User: The target is a SnoaL-like domain-containing protein from Bacteroidota.

Target sequence: MKKLLTAYVILFLGFTGLSAQSKNGFEKEKTEISTMLDAFNVAAAKADYNTYFNYFADESTFIGTDATEIWDKKAFMIWAKPHFDKKKTWNFTALKRNVYFSKDGKLAWFDELLDTQMKICRGSGVVEKINGSWKIRQYVLSMTVPNEVVDKVVAEKTPLEEVLIRQLKTK

Starting minibinder sequence: MALSKSSGLASDYSPEAIAKALEAIEDYAEDVMDGANLTDQQIVQIALVMLEKFDENPPEDREYYRELKEALS

The predicted pose of the binder on its target:
Amino acid sequence: MKKLLTAYVILFLGFTGLSAQSKNGFEKEKTEISTMLDAFNVAAAKADYNTYFNYFADESTFIGTDATEIWDKKAFMIWAKPHFDKKKTWNFTALKRNVYFSKDGKLAWFDELLDTQMKICRGSGVVEKINGSWKIRQYVLSMTVPNEVVDKVVAEKTPLEEVLIRQLKTK
Amino acid sequence: MALSKSSGLASDYSPEAIAKALEAIEDYAEDVMDGANLTDQQIVQIALVMLEKFDENPPEDREYYRELKEALS
Repeated sequence: MKKLLTAYVILFLGFTGLSAQSKNGFEKEKTEISTMLDAFNVAAAKADYNTYFNYFADESTFIGTDATEIWDKKAFMIWAKPHFDKKKTWNFTALKRNVYFSKDGKLAWFDELLDTQMKICRGSGVVEKINGSWKIRQYVLSMTVPNEVVDKVVAEKTPLEEVLIRQLKTK
Repeated sequence: MALSKSSGLASDYSPEAIAKALEAIEDYAEDVMDGANLTDQQIVQIALVMLEKFDENPPEDREYYRELKEALS
């Protein structure tokens, strides 16, 4: 009787551990990524240049709210430098976040809503686990447009974006 | 990001203005320029951010600010 009870306890603990991993998948990694993305936003708010850019993989891309803004890491570091040097950066707060994983859990993609001085922005992108740390491979920042004001936004941006549209079509 | 308030199209500037803007960027951002490959569009956008931030608190003893003002005005 005592040996059978011990065997049951070992089996239940082993089975419970395996079931928890197979059922939930990557819950520790979700927390790690959310913590990293929150710390990334905090580093910008503190104008902490080295910490902020250490969250980027060496080969990574930031895509800004303007249609002309596509930055590799080095170009984004140069663009950001006057903002950080003057301590006139941005202070984004995540309001909602979703994280999704590849089968092997080494890549993840996310979407988030951010509270910003531009009101709600959407952040989205790809993170990769590199040498035991989660790094940003791509971050896309977009302003959101409520449906009821779409026509006003379109009217305001049309003169500027018609020029860019023509330029992009001629290549 | 939506922090720039100026038109940022490279087509609005001469090749000479863009080249002068790049020189000023290299002087200012010397320690991060190693390995950089900036497009003309990126040069213009970076230069406009520099001007905007320096106009708020001008570094009058810095040649790169004066060069940017002349090149992009």

Advisor: Every structure and binding outcome here is a prediction from a modeled interface, not a measurement.

User: What does Val49Ser do in the binder's second helix?

Advisor: It is predicted to impair binding severely. Val49 packs against the target's Trp79, Pro82 and His83, whereas the serine candidate has no reliable placement on the target. Losing nonpolar bulk against those rings may be more than this sequence can absorb, so the start remains the working design.

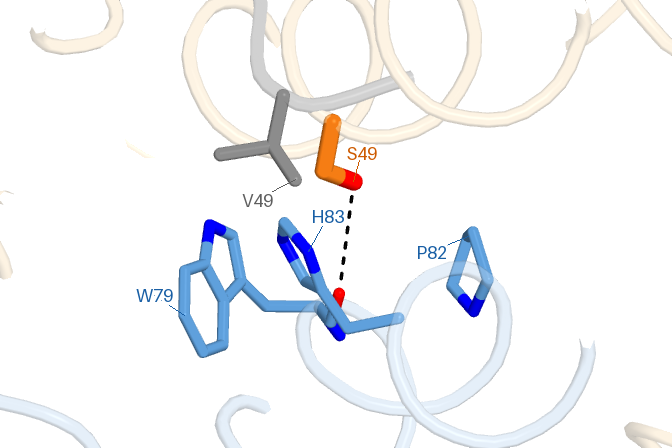
Val49Ser beside Trp79, Pro82 and His83, with the old side chain gray, the new one orange and target residues blue. These views use one predicted model apiece and draw its polar contacts as dashes; the discussion ignores those that don't recur across predictions.

User: What about Met33Ser+Gln42Trp?

Advisor: This candidate scores far below the working design. Met33, in a loop, rests on the target's Ile78, while Gln42, in the second helix, hydrogen-bonds to the Ile70 backbone and packs against Trp71. No dependable complex emerges after the changes. Serine offers less packing and tryptophan may crowd its site, but either could be responsible.

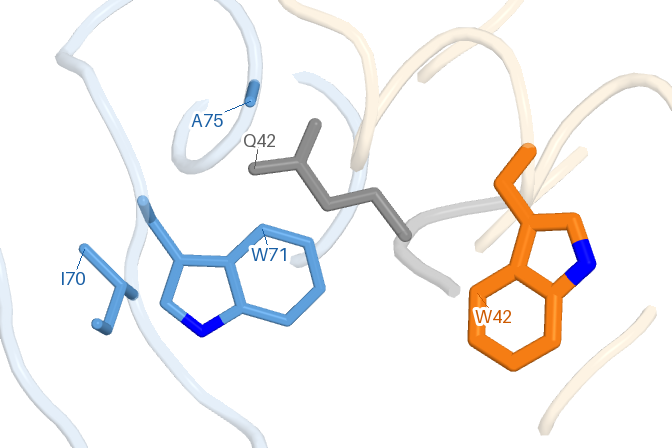
Gln42Trp near target Ile70, Trp71 and Ala75, with the variant overlaid on the earlier pose.

User: And Tyr28His, in the first helix?

Advisor: The predicted effect is strongly negative. Tyr28 lies against the target's Lys81 and Pro82 and hydrogen-bonds to Asp85; histidine only grazes them. The binder's Ala29 and Met50 also lose their packing. The shorter ring probably cannot match tyrosine's reach.

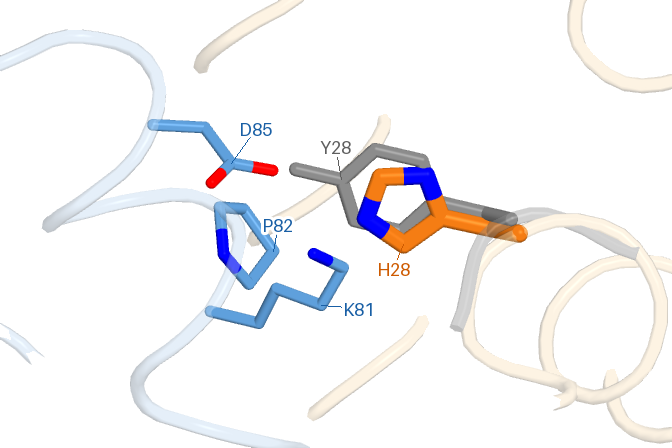
Tyr28His with target Lys81, Pro82 and Asp85.

User: How does Asp31Phe fare?

Advisor: It is expected to be a much weaker binder. Asp31, in a loop, only brushes the target's Lys81. Phenylalanine finds no lasting contact, and the binder's Ala29 slips off that lysine. Removing a negative charge near Lys81 may matter, though so light a contact hardly explains the size of the drop.

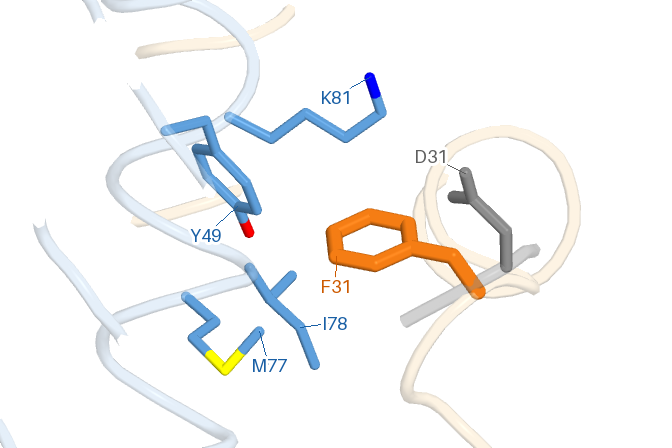
Asp31Phe near target Tyr49, Met77, Ile78 and Lys81.

User: What happens with Ser11Pro, in the N-terminal loop?

Advisor: It is predicted to be harmless, with no gain either. Serine's hydrogen bond to the target's Gln167 gives way to a glancing touch, and the binder's Met1 loses its packing on Phe92. That hydrogen bond appears dispensable, and the working design stays as it is.

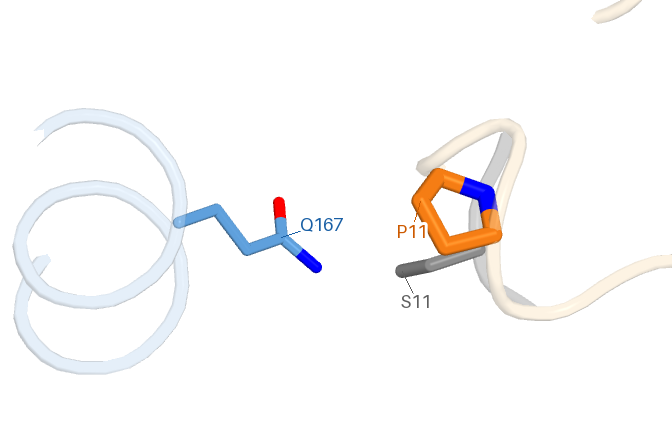
Ser11Pro beside target Gln167.

User: What about Ala2Trp+Met33Tyr, both in loops?

Advisor: The pair scores about level with the working design. Ala2 makes a backbone hydrogen bond to the target's Thr65 and packs on Met118; tryptophan loses the bond but lies against Gln117 and Met118. Tyr33 covers Ile78 as methionine does. Meanwhile, the binder's Met1, Val32 and Phe54 lose contact with Phe92, Ile78 and Lys86, respectively. Both large rings seem to fit, but neither is kept.

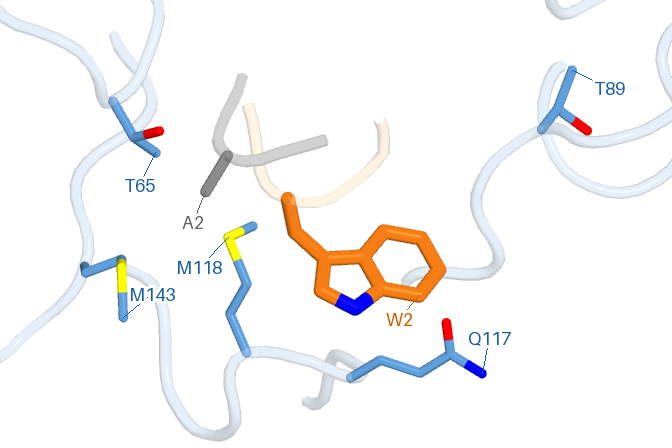
Ala2Trp near target Thr65, Thr89, Gln117, Met118 and Met143.

User: And Leu38Ala+Gln45Glu?

Advisor: Together they are predicted to be very harmful. Leu38, in a loop, packs on the target's Ala75 and Ile78, and Gln45, in the second helix, hydrogen-bonds to Thr68 and leans on Trp71. The candidate cannot be placed with confidence. Alanine removes hydrophobic surface, and glutamate brings negative charge near the target's Asp66 and Glu69, so both are plausible causes.

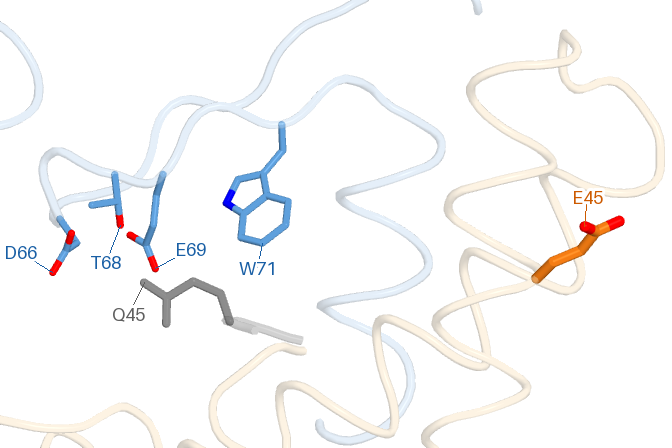
Gln45Glu near target Asp66, Thr68, Glu69 and Trp71, with the variant overlaid on the earlier pose.

User: What does Lys53Arg+Asn57Leu do?

Advisor: It scores far below the working design. Lys53, in the second helix, packs against the target's Pro82, His83 and Lys88, and the backbone of Asn57, in the following loop, hydrogen-bonds to Lys86. With both changed, the binding arrangement becomes uncertain. Arginine may be too bulky, or leucine may reshape the loop, but the contacts cannot settle this.

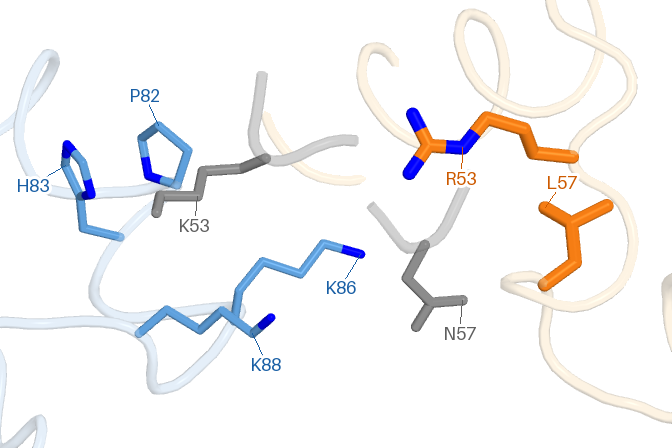
Lys53Arg+Asn57Leu near target Pro82, His83, Lys86 and Lys88, with the variant overlaid on the earlier pose.

User: How about Val49Ser+Pro58Asp?

Advisor: This combination is predicted to improve binding and becomes the working design. Ser49 keeps valine's packing on the target's Trp79, gives up Pro82 and hydrogen-bonds to His83. In the loop after the second helix, Pro58 has no steady partner, whereas Asp58 forms a salt bridge with the target's Lys86.

Elsewhere, the binder's Leu3 reaches Trp79, Ser7 bonds to Asp66 and Phe54 meets Pro82, while Lys53 leaves Pro82 and Asn57 loses its bond to Lys86. Since Val49Ser alone is predicted to be harmful, Pro58Asp appears to rescue it, perhaps through charge pairing or a freer loop. Whether serine adds anything is unclear without a candidate carrying only Pro58Asp.

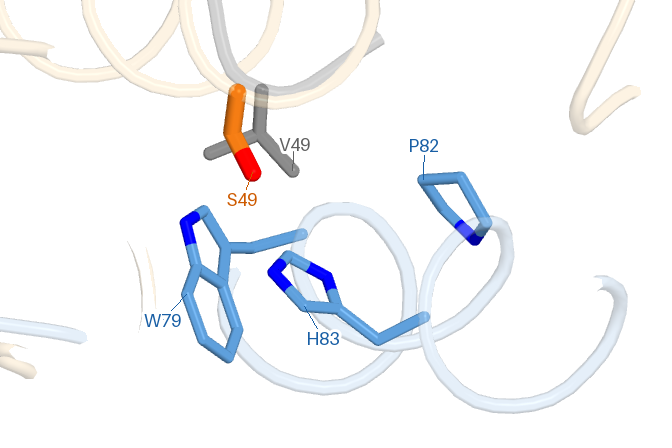
Val49Ser with target Trp79, Pro82 and His83.

User: What does Ala2Asn do on that background?

Advisor: Its predicted effect is neutral, and it is not kept. Alanine packs on the target's Thr65 and Met118 and bonds to Thr65 through its backbone, while asparagine holds no steady contact. The binder's Leu3 also leaves Trp90, and Ser7 loses Asp66. These N-terminal contacts seem to contribute little.

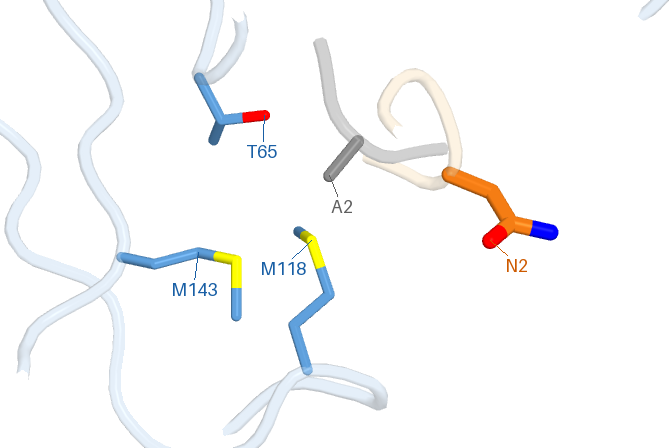
Ala2Asn near target Thr65, Met118 and Met143.

User: And Ala2Ser+Ser7Leu, in the same loop?

Advisor: The candidate is expected to bind about as well as the working design, which stays unchanged. Ser2 lets go of the target's Thr65 and Met118. Position 7 trades a hydrogen bond with Asp66 for hydrophobic packing on the target's Leu160, and the binder's Ser49 loses its packing on Trp79. The loop appears able to settle in several comparable ways.

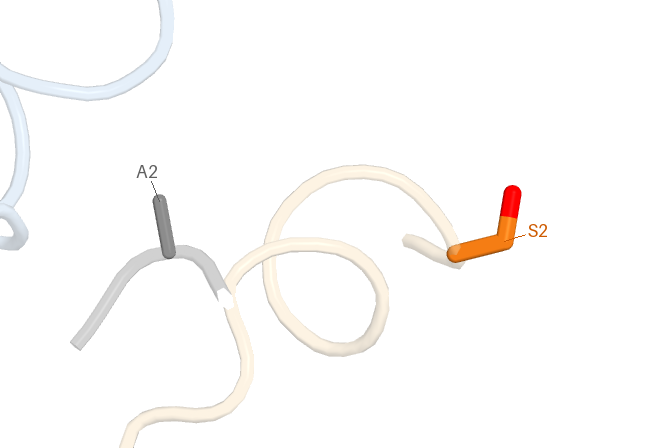
Ala2Ser with the old binder overlaid on the new pose and no target residue close enough to draw.

User: What about Ala29Ser+Ile46Val, in the first and second helices?

Advisor: Predicted binding is essentially unchanged, so neither is adopted. Ala29 packs on the target's Lys81, while serine only skims Lys81 and Ile78. A salt bridge between the binder's Asp31 and Lys81, present in the working design, also disappears. Val46 retains isoleucine's contacts with Trp71, Ile78 and Trp79, suggesting that a slightly smaller branched side chain suffices.

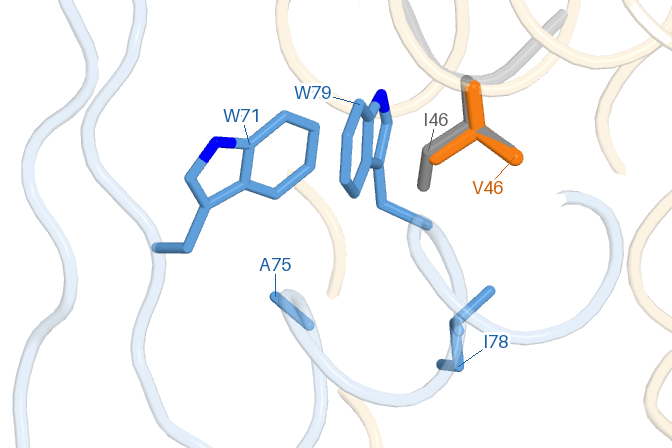
Ile46Val among target Trp71, Ala75, Ile78 and Trp79.

User: How does Lys53Val fare?

Advisor: It is expected to be a stronger binder and becomes the working design. Lys53 packs on the target's His83 and Lys88. Valine keeps both, adds Pro82 and makes a backbone hydrogen bond to Lys88. A compact nonpolar group probably lets the second helix sit closer, and it removes a positive charge near the target's Lys86 and Lys88.

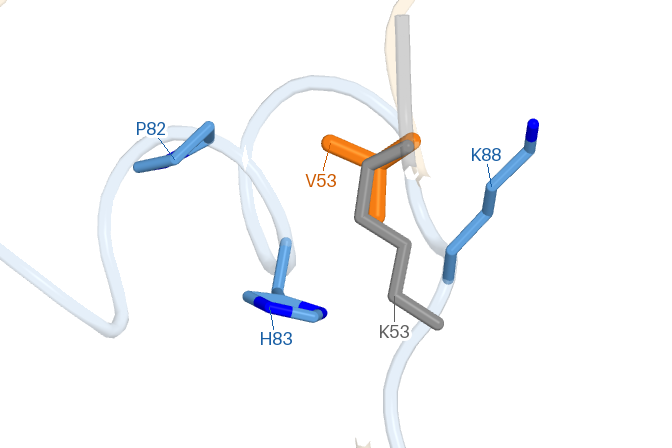
Lys53Val beside target Pro82, His83 and Lys88.

User: What happens with Leu3Arg+Leu38Tyr, both in loops?

Advisor: The predicted effect is sharply negative. Leu3 packs on the target's Trp90 and Phe92, but arginine finds no stable partner. Tyr38 still covers Ala75 and Ile78, as leucine does. The binder's Val32 gains Met77 but loses Tyr49 and its backbone bond to Lys74, Asp31 loses its salt bridge, and Gln45 picks up packing on Thr68 and Glu69. Charge may suit the aromatic patch poorly, or tyrosine may displace the neighboring loop; the two cannot be separated here.

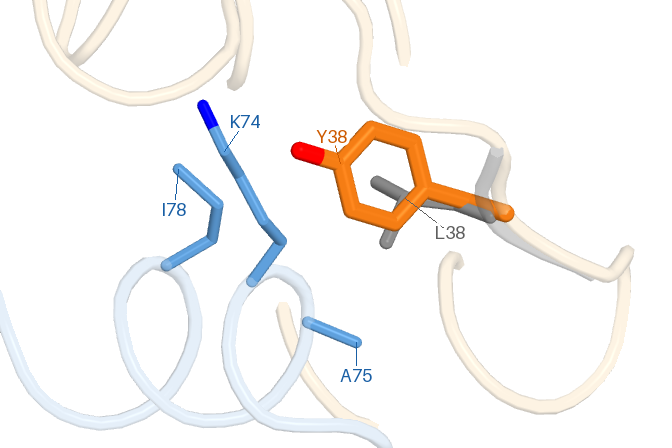
Leu38Tyr near target Lys74, Ala75 and Ile78.

User: And Val32Trp+Ile46Tyr?

Advisor: They are predicted to impair binding greatly. Val32 packs on the target's Tyr49 and Ile78, with a backbone bond to Lys74; tryptophan instead lies on Met77, Ile78 and Lys81. Tyr46 keeps Ile78 and Trp79 but exchanges Trp71 for packing and a hydrogen bond at Ala75.

The binder's Ala36 gains Lys74, and Gln45 gains hydrogen bonds to Trp71 and the Thr68 backbone, yet Tyr28, Ala29 and Asp31 all lose Lys81. One or both larger rings may push the first helix out of place, outweighing the new contacts.

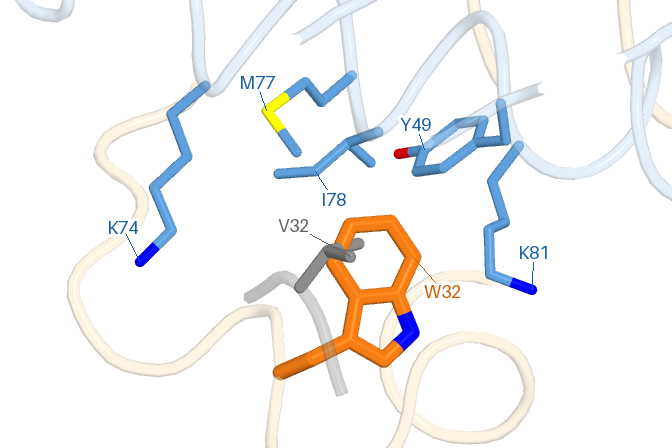
Val32Trp near target Tyr49, Lys74, Met77, Ile78 and Lys81.

User: What does Asp34Tyr do?

Advisor: It scores about the same as the working design and is not kept. This loop residue bonds to the target's Lys74 through its backbone both before and after, which probably explains the tolerance. The binder's Gln45 adds packing on Thr68 without evident benefit.

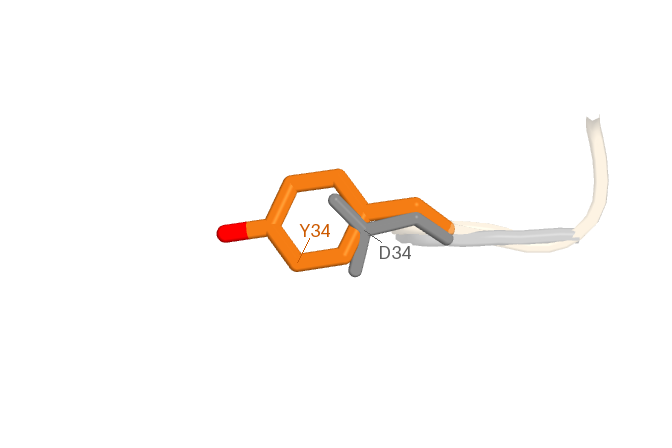
Asp34Tyr, with no target residue close enough to draw.

User: Which design comes out best overall?

Advisor: The one carrying Val49Ser+Lys53Val+Pro58Asp, which is expected to be a stronger binder than the start and has a confidently modeled interface.

Final sequence: MALSKSSGLASDYSPEAIAKALEAIEDYAEDVMDGANLTDQQIVQIALSMLEVFDENDPEDREYYRELKEALS

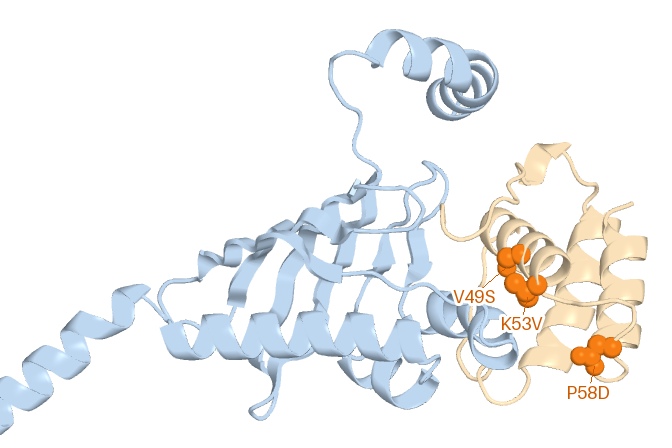
The whole final complex, with the target pale blue, the binder pale orange and side chains that differ from the start as orange spheres.

User: What does this target want from a binder?

Advisor: The predictions favor close nonpolar packing along the target's helix from Lys74 to Lys86 and on nearby Trp71. On the binder, that means aliphatic residues such as Val32, Leu38, and isoleucine or valine at 46, plus compact Val53 against Pro82 and His83. Tyr28 supplies both a ring and the reach to bond with Asp85, while Gln42 and Gln45 offer neutral hydrogen bonding around Ile70 and Thr68. Met1 and Leu3 cover the aromatic patch around Trp90.

The predictions also favor acidic groups near the target's lysines. The binder's Asp31 pairs with Lys81, and in the final model Glu60 and Asp61, rather than Asp58, pair with Lys86. Serine at 49 is favored only in the company of Asp58. Binder positions 2, 7, 11 and 34 appear permissive, and 33 accepts tyrosine.

The changes to avoid are histidine at 28, phenylalanine at 31 and serine at 49 by itself. Large rings at 32, 38, 42 or 46, alanine at 38, arginine at 3 or 53 and glutamate at 45 also warrant caution, though their evidence comes only from paired changes.